The target is Xenoxin-2, a small, cysteine-rich protein from the frog Xenopus laevis. The site considered here is a helical stretch with both charged and hydrophobic side chains, together with neighbouring strands and loops.

Target sequence: LKCVNLQANGIKMTQECAKEDNKCLTLRSLKKTLKFCASDRICKTMKIMSLPGEKITCCEGNMCNA

The binder is a 119-residue nanobody, numbered sequentially rather than by an antibody scheme.

Starting sequence: EVQLQESGGGLVQAGGSLRLSCAASGRTSGILGMGWFRQAPGKEREFVAEIPMKKPVTYYADSVKGRFTISRDNAKNTVYLQMNSLKPEDTAVYYCAALSLGPNVVEYWGQGTQVTVSS

Folding the sequences together gives this model.
């Protein structure tokens, strides 16, 4: 699986995901957008950990978080 | 990097209580939440409890609800697991975990602390 990796400093690249990562994740807040590979567990945990005003989206398929 | 140190494990009789502690050190500013997992011999690691760093909610596995309580002390970067009404089936190595956000999401794990509940 390949996903967009977008870091807090604005660096953007294509990331080849680890075996356990079956999703692409987007975290969007007022000040930043982050994107990276994630597992099902990480997607669920990130949604639990999110702050008010943050949105976590997880999708399946290569580069789905573009 | 983040280092996690568990303590408080040991041997206890069924019906007893233990309190586990996990202190985080290193680059702790990116930690989104901390939690506890456990692994019994021959079984997969299973979720026990989790507490977000900035939300006043706690999450538990069904098997421990009502018996275990997770809490945190943000000034000390420490989470606690109060385990009451312990059963032999709670016997496991208990691992502290932290979810950290940097360039990527990274999970950090402690070395584990043994909890043994005798009948």
């Amino acid at each position: 699986l390949k996903c967009v990796n977008l870091q807090a400093n604005g660096i953007k690249m294509t990331q080849e995901c680890a075996k356990e990562d079956n999703k692409c994740l987007t975290l969007r807040s007022l000040k930043k957008t982050l994107k990276f590979c994630a597992s099902d567990r990480i997607c669920k945990t990130m949604k639990i950990m999110s702050l008010p005003g943050e949105k976590i989206t997880c999708c399946e398929g290569n580069m789905c978080n573009a | 990097e983040v280092q996690l140190q568990e303590s408080g494990g040991g041997l206890v009789q069924a019906g007893g209580s233990l309190r586990l502690s996990c202190a985080a050190s290193g680059r702790t500013s990116g930690i989104l939440g901390m939690g506890w997992f456990r692994q019994a011999p021959g079984k997969e690691r299973e979720f026990v409890a989790e507490i977000p760093m900035k939300k006043p909610v706690t999450y538990y596995a069904d098997s421990v609800k009502g018996r275990f309580t997770i809490s945190r002390d943000n000034a000390k970067n420490t989470v606690y697991l109060q385990m009451n009404s312990l059963k032999p089936e709670d016997t496991a190595v208990y691992y502290c975990a932290a979810l950290s956000l940097g360039p990527n999401v990274v999970e950090y794990w402690g070395q584990g602390t043994q909890v043994t509940v005798s009948s």

All structures and outcomes here are model predictions, so experiments might show different binding effects. Each candidate is compared with the parent sequence, meaning the best design so far. The first parent has no reliably predicted binding pose.

## Candidate 1: Glu50Asn/Gly102Thr

Glu50Asn in CDR2 with Gly102Thr in CDR3 scores below the parent sequence. Neither design settles into a dependable pose, so contacts cannot explain the drop, and the two replacements cannot be judged separately.

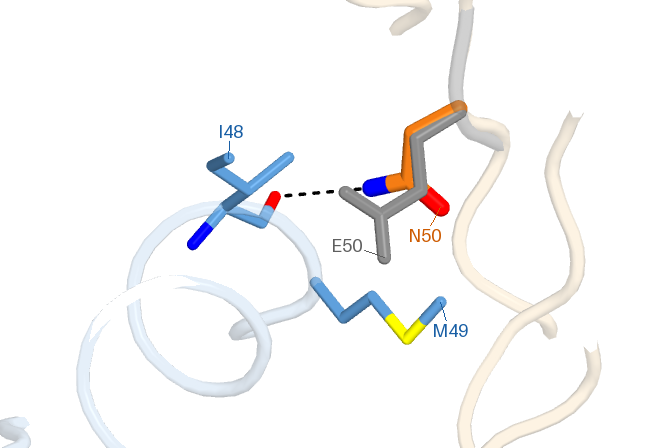
Glu50Asn near target Ile48 and Met49, with the old binder overlaid on the new pose (old side chain gray, new orange, target blue). Only one of the repeated predictions is pictured each time, with dashes for its possible hydrogen bonds; the text follows the consensus of the predictions, so the two can differ.

## Candidate 2: Glu50Ser

Glu50Ser is disfavored by the calculation. It trades a negative charge for a small hydroxyl group, but placement on the target stays uncertain, leaving no structural explanation.

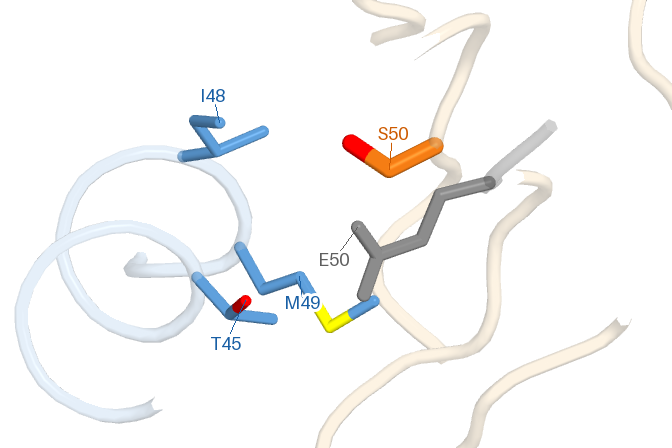
Glu50Ser with target Thr45, Ile48 and Met49.

## Candidate 3: Pro52Leu/Tyr59Trp

The CDR2 pair Pro52Leu/Tyr59Trp outperforms the parent in silico. A credible pose appears, with Leu52 against the target's Ile48 and Met49, and Trp59 also against Ile48. Larger hydrophobic side chains plausibly suit this greasy end of the helix, though neither replacement can be credited alone. Both are carried forward.

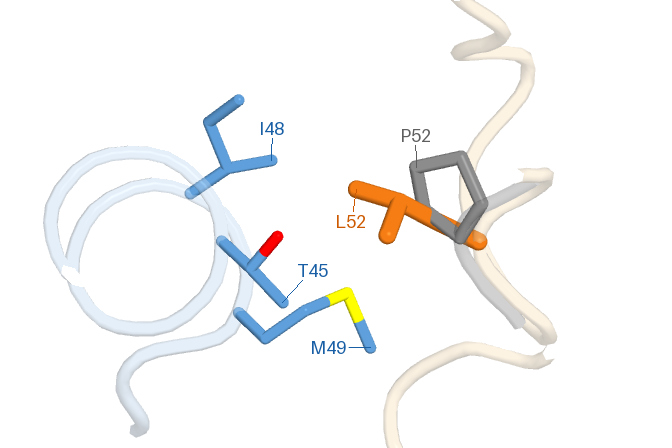
Pro52Leu with target Thr45, Ile48 and Met49, the old binder overlaid on the new pose.

## Candidate 4: Leu32Phe/Pro103Leu

Leu32Phe/Pro103Leu gives a poorer predicted binder. In the parent, CDR1's Leu32 rests on target Met46 and Met49, while CDR3's Pro103 grazes target Ala8 and Leu34. The pose now becomes unreliable, perhaps because the aromatic ring crowds the methionines or because the loop loses proline's rigidity.

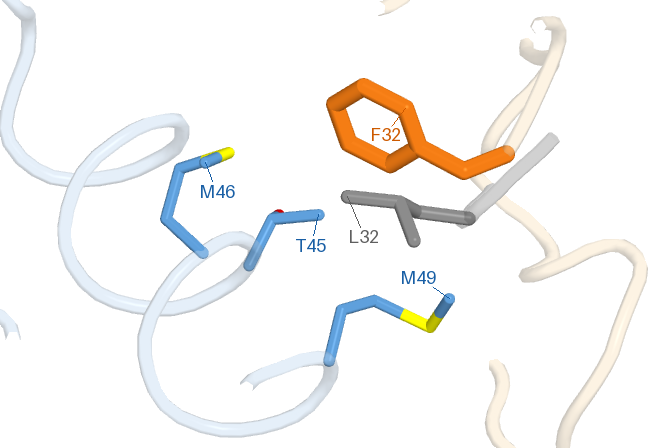
Leu32Phe with target Thr45, Met46 and Met49.

## Candidate 5: Gly102Ile

With Gly102Ile, the design scores below its parent. The backbone of Gly102 hydrogen-bonds to target Lys32, whereas the variant has no trustworthy pose. A branched side chain may forbid a loop shape that glycine allows.

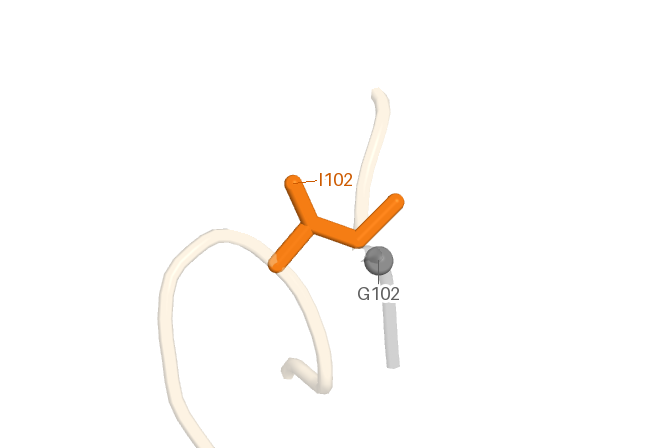
Gly102Ile, with no target residue near enough to draw.

## Candidate 6: Leu101Lys

Leu101Lys in CDR3 is strongly favored by the calculation. Leucine only brushes the target's Leu27, Lys32 and Leu34, but lysine forms a salt bridge with target Glu54. Elsewhere, binder Trp59 gains contact with Lys44 and Thr45, and binder Leu32 leaves Met46. The likely benefit is that a loosely placed hydrophobic group gives way to a long, positive one that reaches an acidic partner. This becomes the parent sequence.

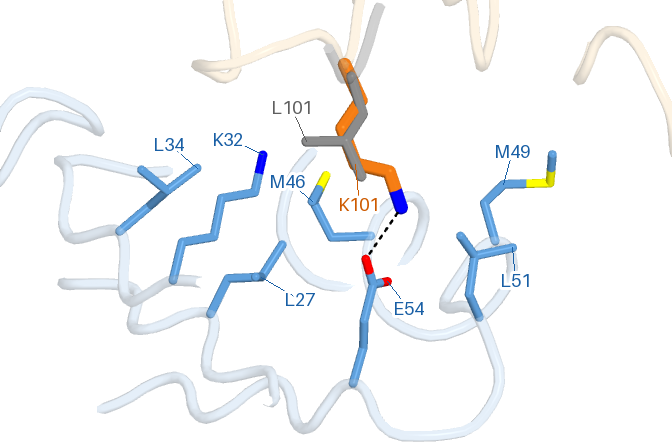
Leu101Lys with target Leu27, Lys32, Leu34, Met46, Met49, Leu51 and Glu54.

## Candidate 7: Lys101Arg

Lys101Arg scores about level with the parent. Arginine keeps the bridge to target Glu54, adds a hydrogen bond to the Met49 backbone and lies against Leu51. Binder Leu32 regains Met46, while Trp59 loses Thr45. The extra contacts bring no clear gain, suggesting that the shared positive charge matters most. Lysine stays.

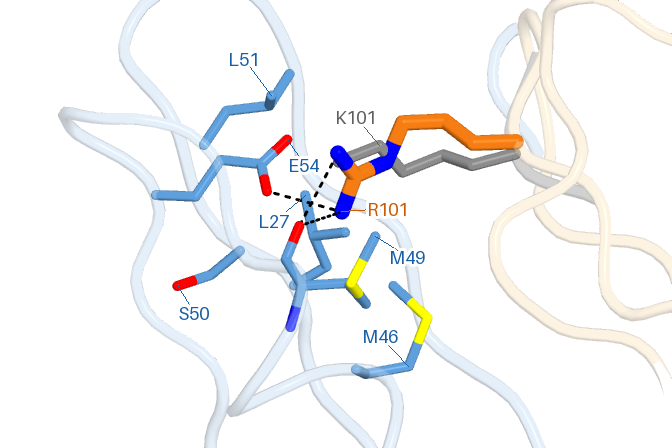
Lys101Arg with target Leu27, Met46, Met49, Leu51 and Glu54.

## Candidate 8: Glu50Asn

On its own, Glu50Asn yields a better predicted binder. Glutamate forms a salt bridge with target Arg41 and a hydrogen bond with Thr45. Asparagine hydrogen-bonds to both and still lies against Arg41. Around it, binder Trp59 picks up Arg41 but loses Thr45 and Ile48, Leu99 gains Met46, Glu107 gains Ile42, and Gly102 loses its bond to target Lys32.

The shorter, neutral amide may let the surfaces settle together more comfortably, outweighing the lost salt bridge. Candidate 1 contained the same replacement, but with Gly102Thr and on a parent lacking a defined pose, so context seems to matter. Asn50 is carried forward.

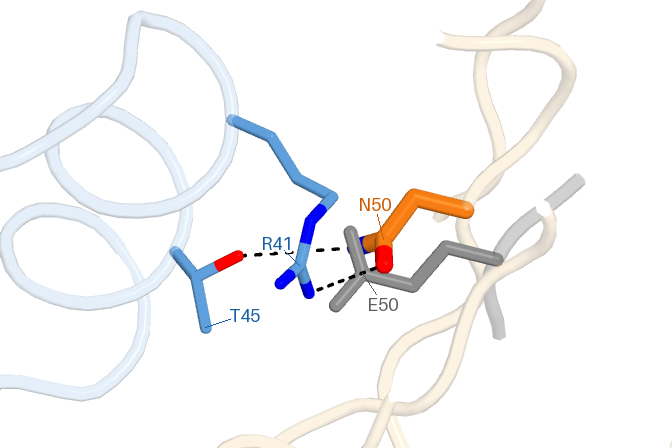
Glu50Asn with target Arg41 and Thr45.

## Candidate 9: Pro103Gly

Pro103Gly underperforms badly in silico. In this parent, the backbone of Pro103 hydrogen-bonds to target Lys32. Glycine loses that bond and merely skims target Phe36. Proline's ring probably holds the loop so that its carbonyl points toward the target.

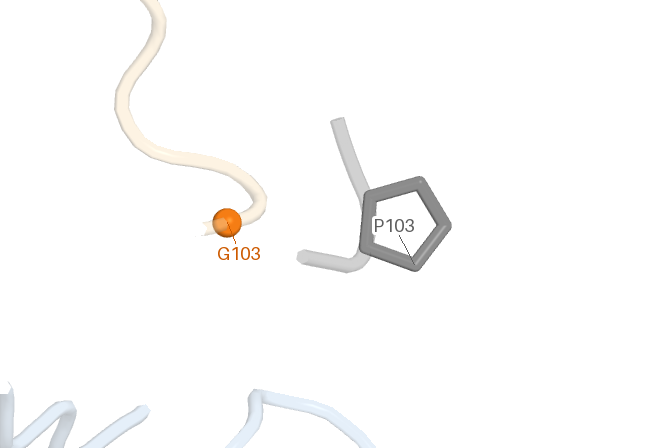
Pro103Gly, the old binder overlaid on the new pose, with no target residue near enough to draw.

## Candidate 10: Trp59Glu/Asn104Thr

The calculation heavily disfavors Trp59Glu/Asn104Thr. In the parent, Trp59 lies against target Arg41 and Lys44, while Asn104 contacts Gln7 and hydrogen-bonds to the Ala8 backbone. The variant cannot be placed with confidence. Glutamate might seem a match for two basic residues, but it gives up tryptophan's broad surface. With two changes at once, its share of the loss is unknown.

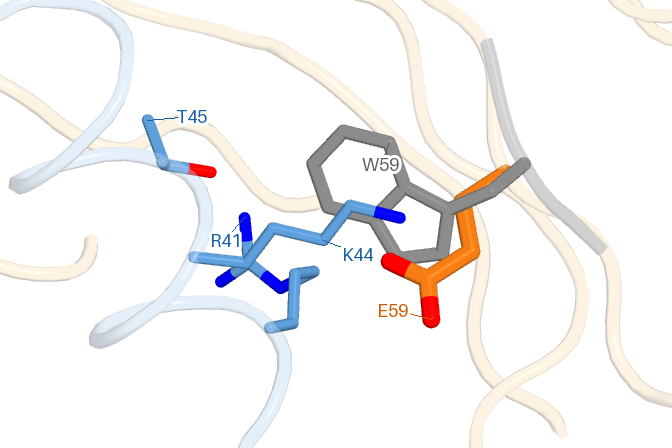
Trp59Glu with target Arg41, Lys44 and Thr45, the variant overlaid on the parent's pose.

## Candidate 11: Leu32Arg/Gly33Phe

Leu32Arg/Gly33Phe in CDR1 scores far below the parent. Binder Leu32 sits against target Met49 and Gly33 lightly touches Thr45, but after the swap no convincing pose remains. Placing a charge beside methionine or a large ring so near the helix could each be responsible.

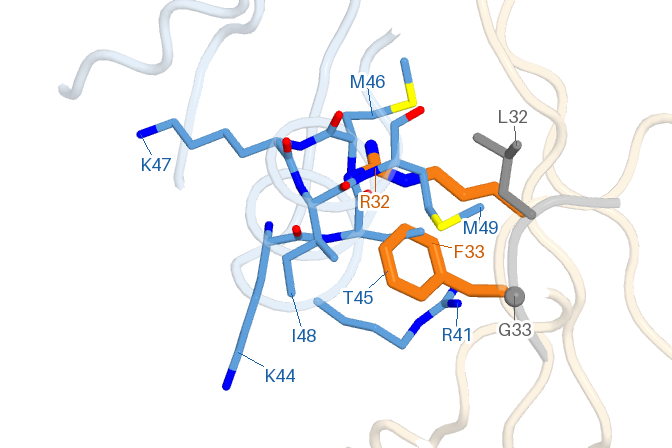
Leu32Arg/Gly33Phe beside the target helix, including Thr45, Met46 and Met49, the variant overlaid on the parent's pose.

## Candidate 12: Gly33Thr

Gly33Thr makes a much poorer predicted binder. Threonine presses against target Thr45, which glycine hardly reaches, so the contacts alone do not explain the loss. There may be too little room for a side chain, or the loop may need glycine's backbone freedom.

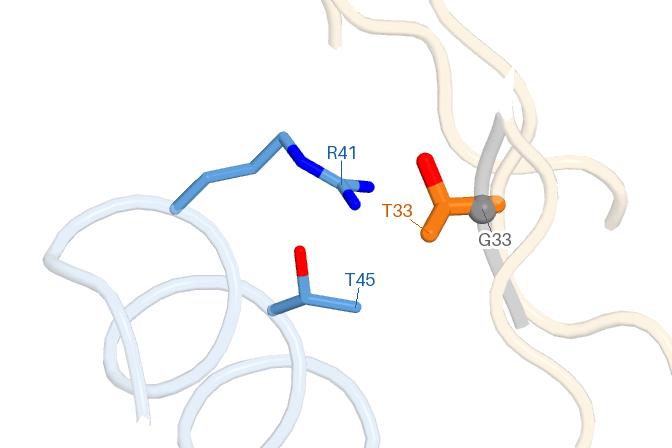
Gly33Thr with target Arg41 and Thr45.

## Candidate 13: Leu52Lys

Leu52Lys is strongly disfavored by the calculation. Leucine nestles among target Thr45, Ile48 and Met49, and with lysine the pose turns uncertain. This largely nonpolar patch offers no acidic partner, so burying a charge there is probably costly.

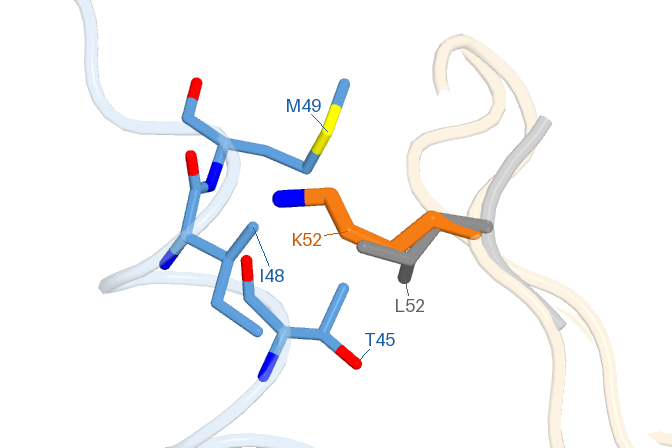
Leu52Lys with target Thr45, Ile48 and Met49, the variant overlaid on the parent's pose.

## Candidate 14: Lys101Leu

The reversion Lys101Leu scores well below the parent. The salt bridge to target Glu54 disappears, leaving only glancing contact with target Lys32 and Leu34. Binder Trp59 regains Thr45, and Glu107 loses Ile42. Together with candidates 6 and 7, this supports a need for positive charge here.

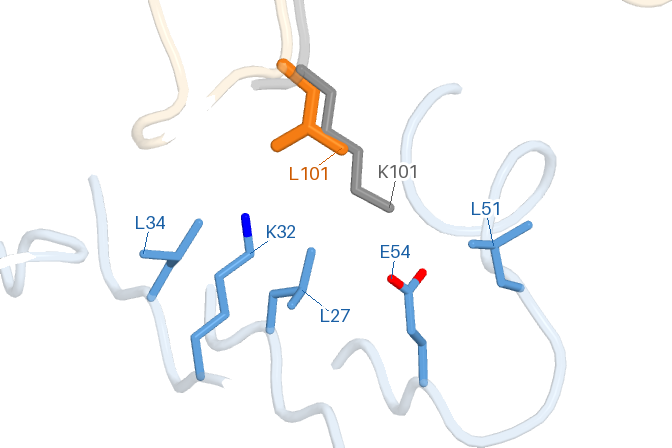
Lys101Leu with target Leu27, Lys32, Leu34, Leu51 and Glu54.

## Candidate 15: Leu52Trp

In silico, Leu52Trp underperforms by a wide margin. Leucine's fit against target Thr45, Ile48 and Met49 gives way to a poorly defined pose. Since both lysine and tryptophan fare badly, the patch seems to require moderate size as well as hydrophobicity.

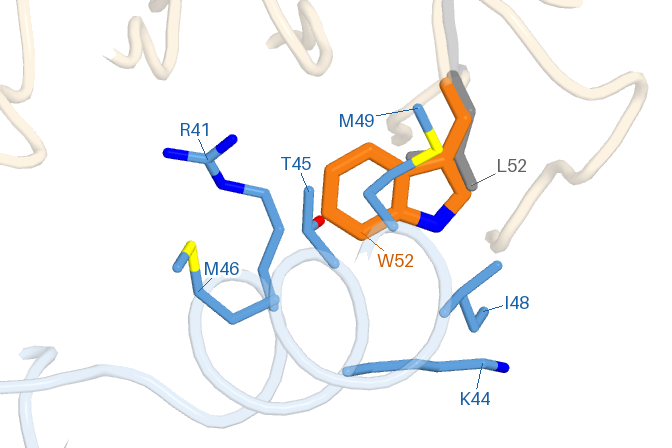
Leu52Trp beside the target helix, including Thr45, Ile48 and Met49, the variant overlaid on the parent's pose.

## Candidate 16: Lys55Val

Lys55Val in CDR2 leaves a far poorer predicted binder. Lysine lies along target Met49 and hydrogen-bonds to the Ile48 backbone, whereas the valine design has no dependable pose. Valine is hydrophobic, but it presumably lacks the reach and polar tip needed to do both jobs.

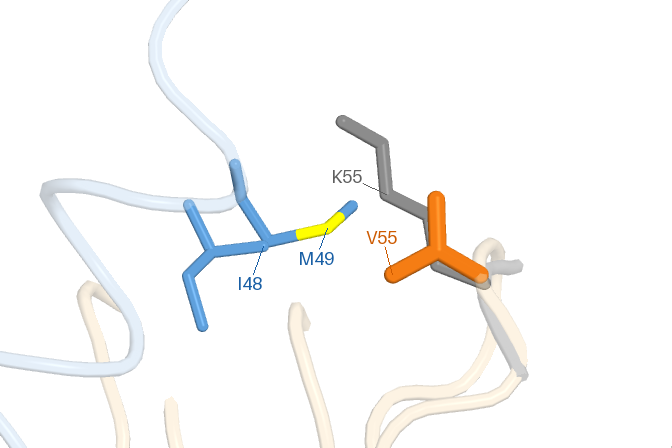
Lys55Val with target Ile48 and Met49, the variant overlaid on the parent's pose.

## Candidate 17: Asn104Thr

Asn104Thr alone scores far below the parent. Asparagine's contact with target Gln7 and its hydrogen bond to the Ala8 backbone are both lost, and threonine only grazes Leu34. Its shorter, branched side chain probably cannot stand in for the amide. This replacement could therefore account for candidate 10's decline, leaving Trp59Glu unresolved.

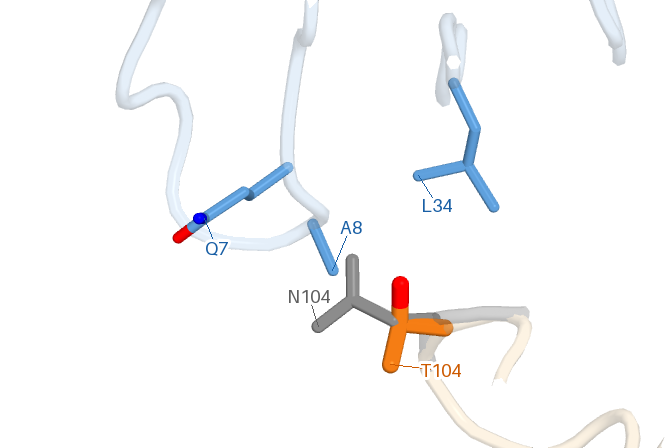
Asn104Thr with target Gln7, Ala8 and Leu34.

## What the predictions favor

The best design is candidate 8, which carries Glu50Asn/Pro52Leu/Tyr59Trp/Leu101Lys. It scores far above the start and has a confidently modelled interface.

Final sequence: EVQLQESGGGLVQAGGSLRLSCAASGRTSGILGMGWFRQAPGKEREFVANILMKKPVTWYADSVKGRFTISRDNAKNTVYLQMNSLKPEDTAVYYCAALSKGPNVVEYWGQGTQVTVSS

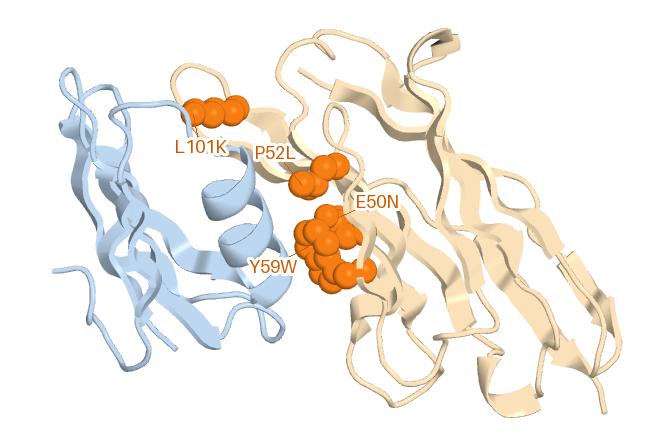
The final complex, target pale blue and binder pale orange, with side chains that differ from the start as orange spheres.

Along the target's helix, the predictions favor a medium-sized hydrophobic residue at binder position 52, a neutral amide at 50 facing Arg41 and Thr45, and the long Lys55 reaching the Ile48 backbone. Trp59 covers Arg41 and Lys44, and binder Leu32 meets Met49, though neither position is tested alone.

In CDR3, they favor lysine or arginine at 101 opposite target Glu54, proline at 103 bonding to target Lys32, and asparagine at 104 bonding to Ala8.

Several unvaried binder residues complete the modelled interface. Leu99 and Val105 lie against target Met46, while Phe37, Phe47 and Glu107 surround Arg41. Framework residues Glu44 and Arg45 form salt bridges with target Lys19 and Glu20, respectively.

The calculations argue against adding bulk at binder Gly33 or Gly102, putting lysine or tryptophan at 52, removing the charge at 101, loosening the loop at 103, and shortening the side chains at 55 or 104. Matched size and chemistry appear to count for more than simply adding contacts.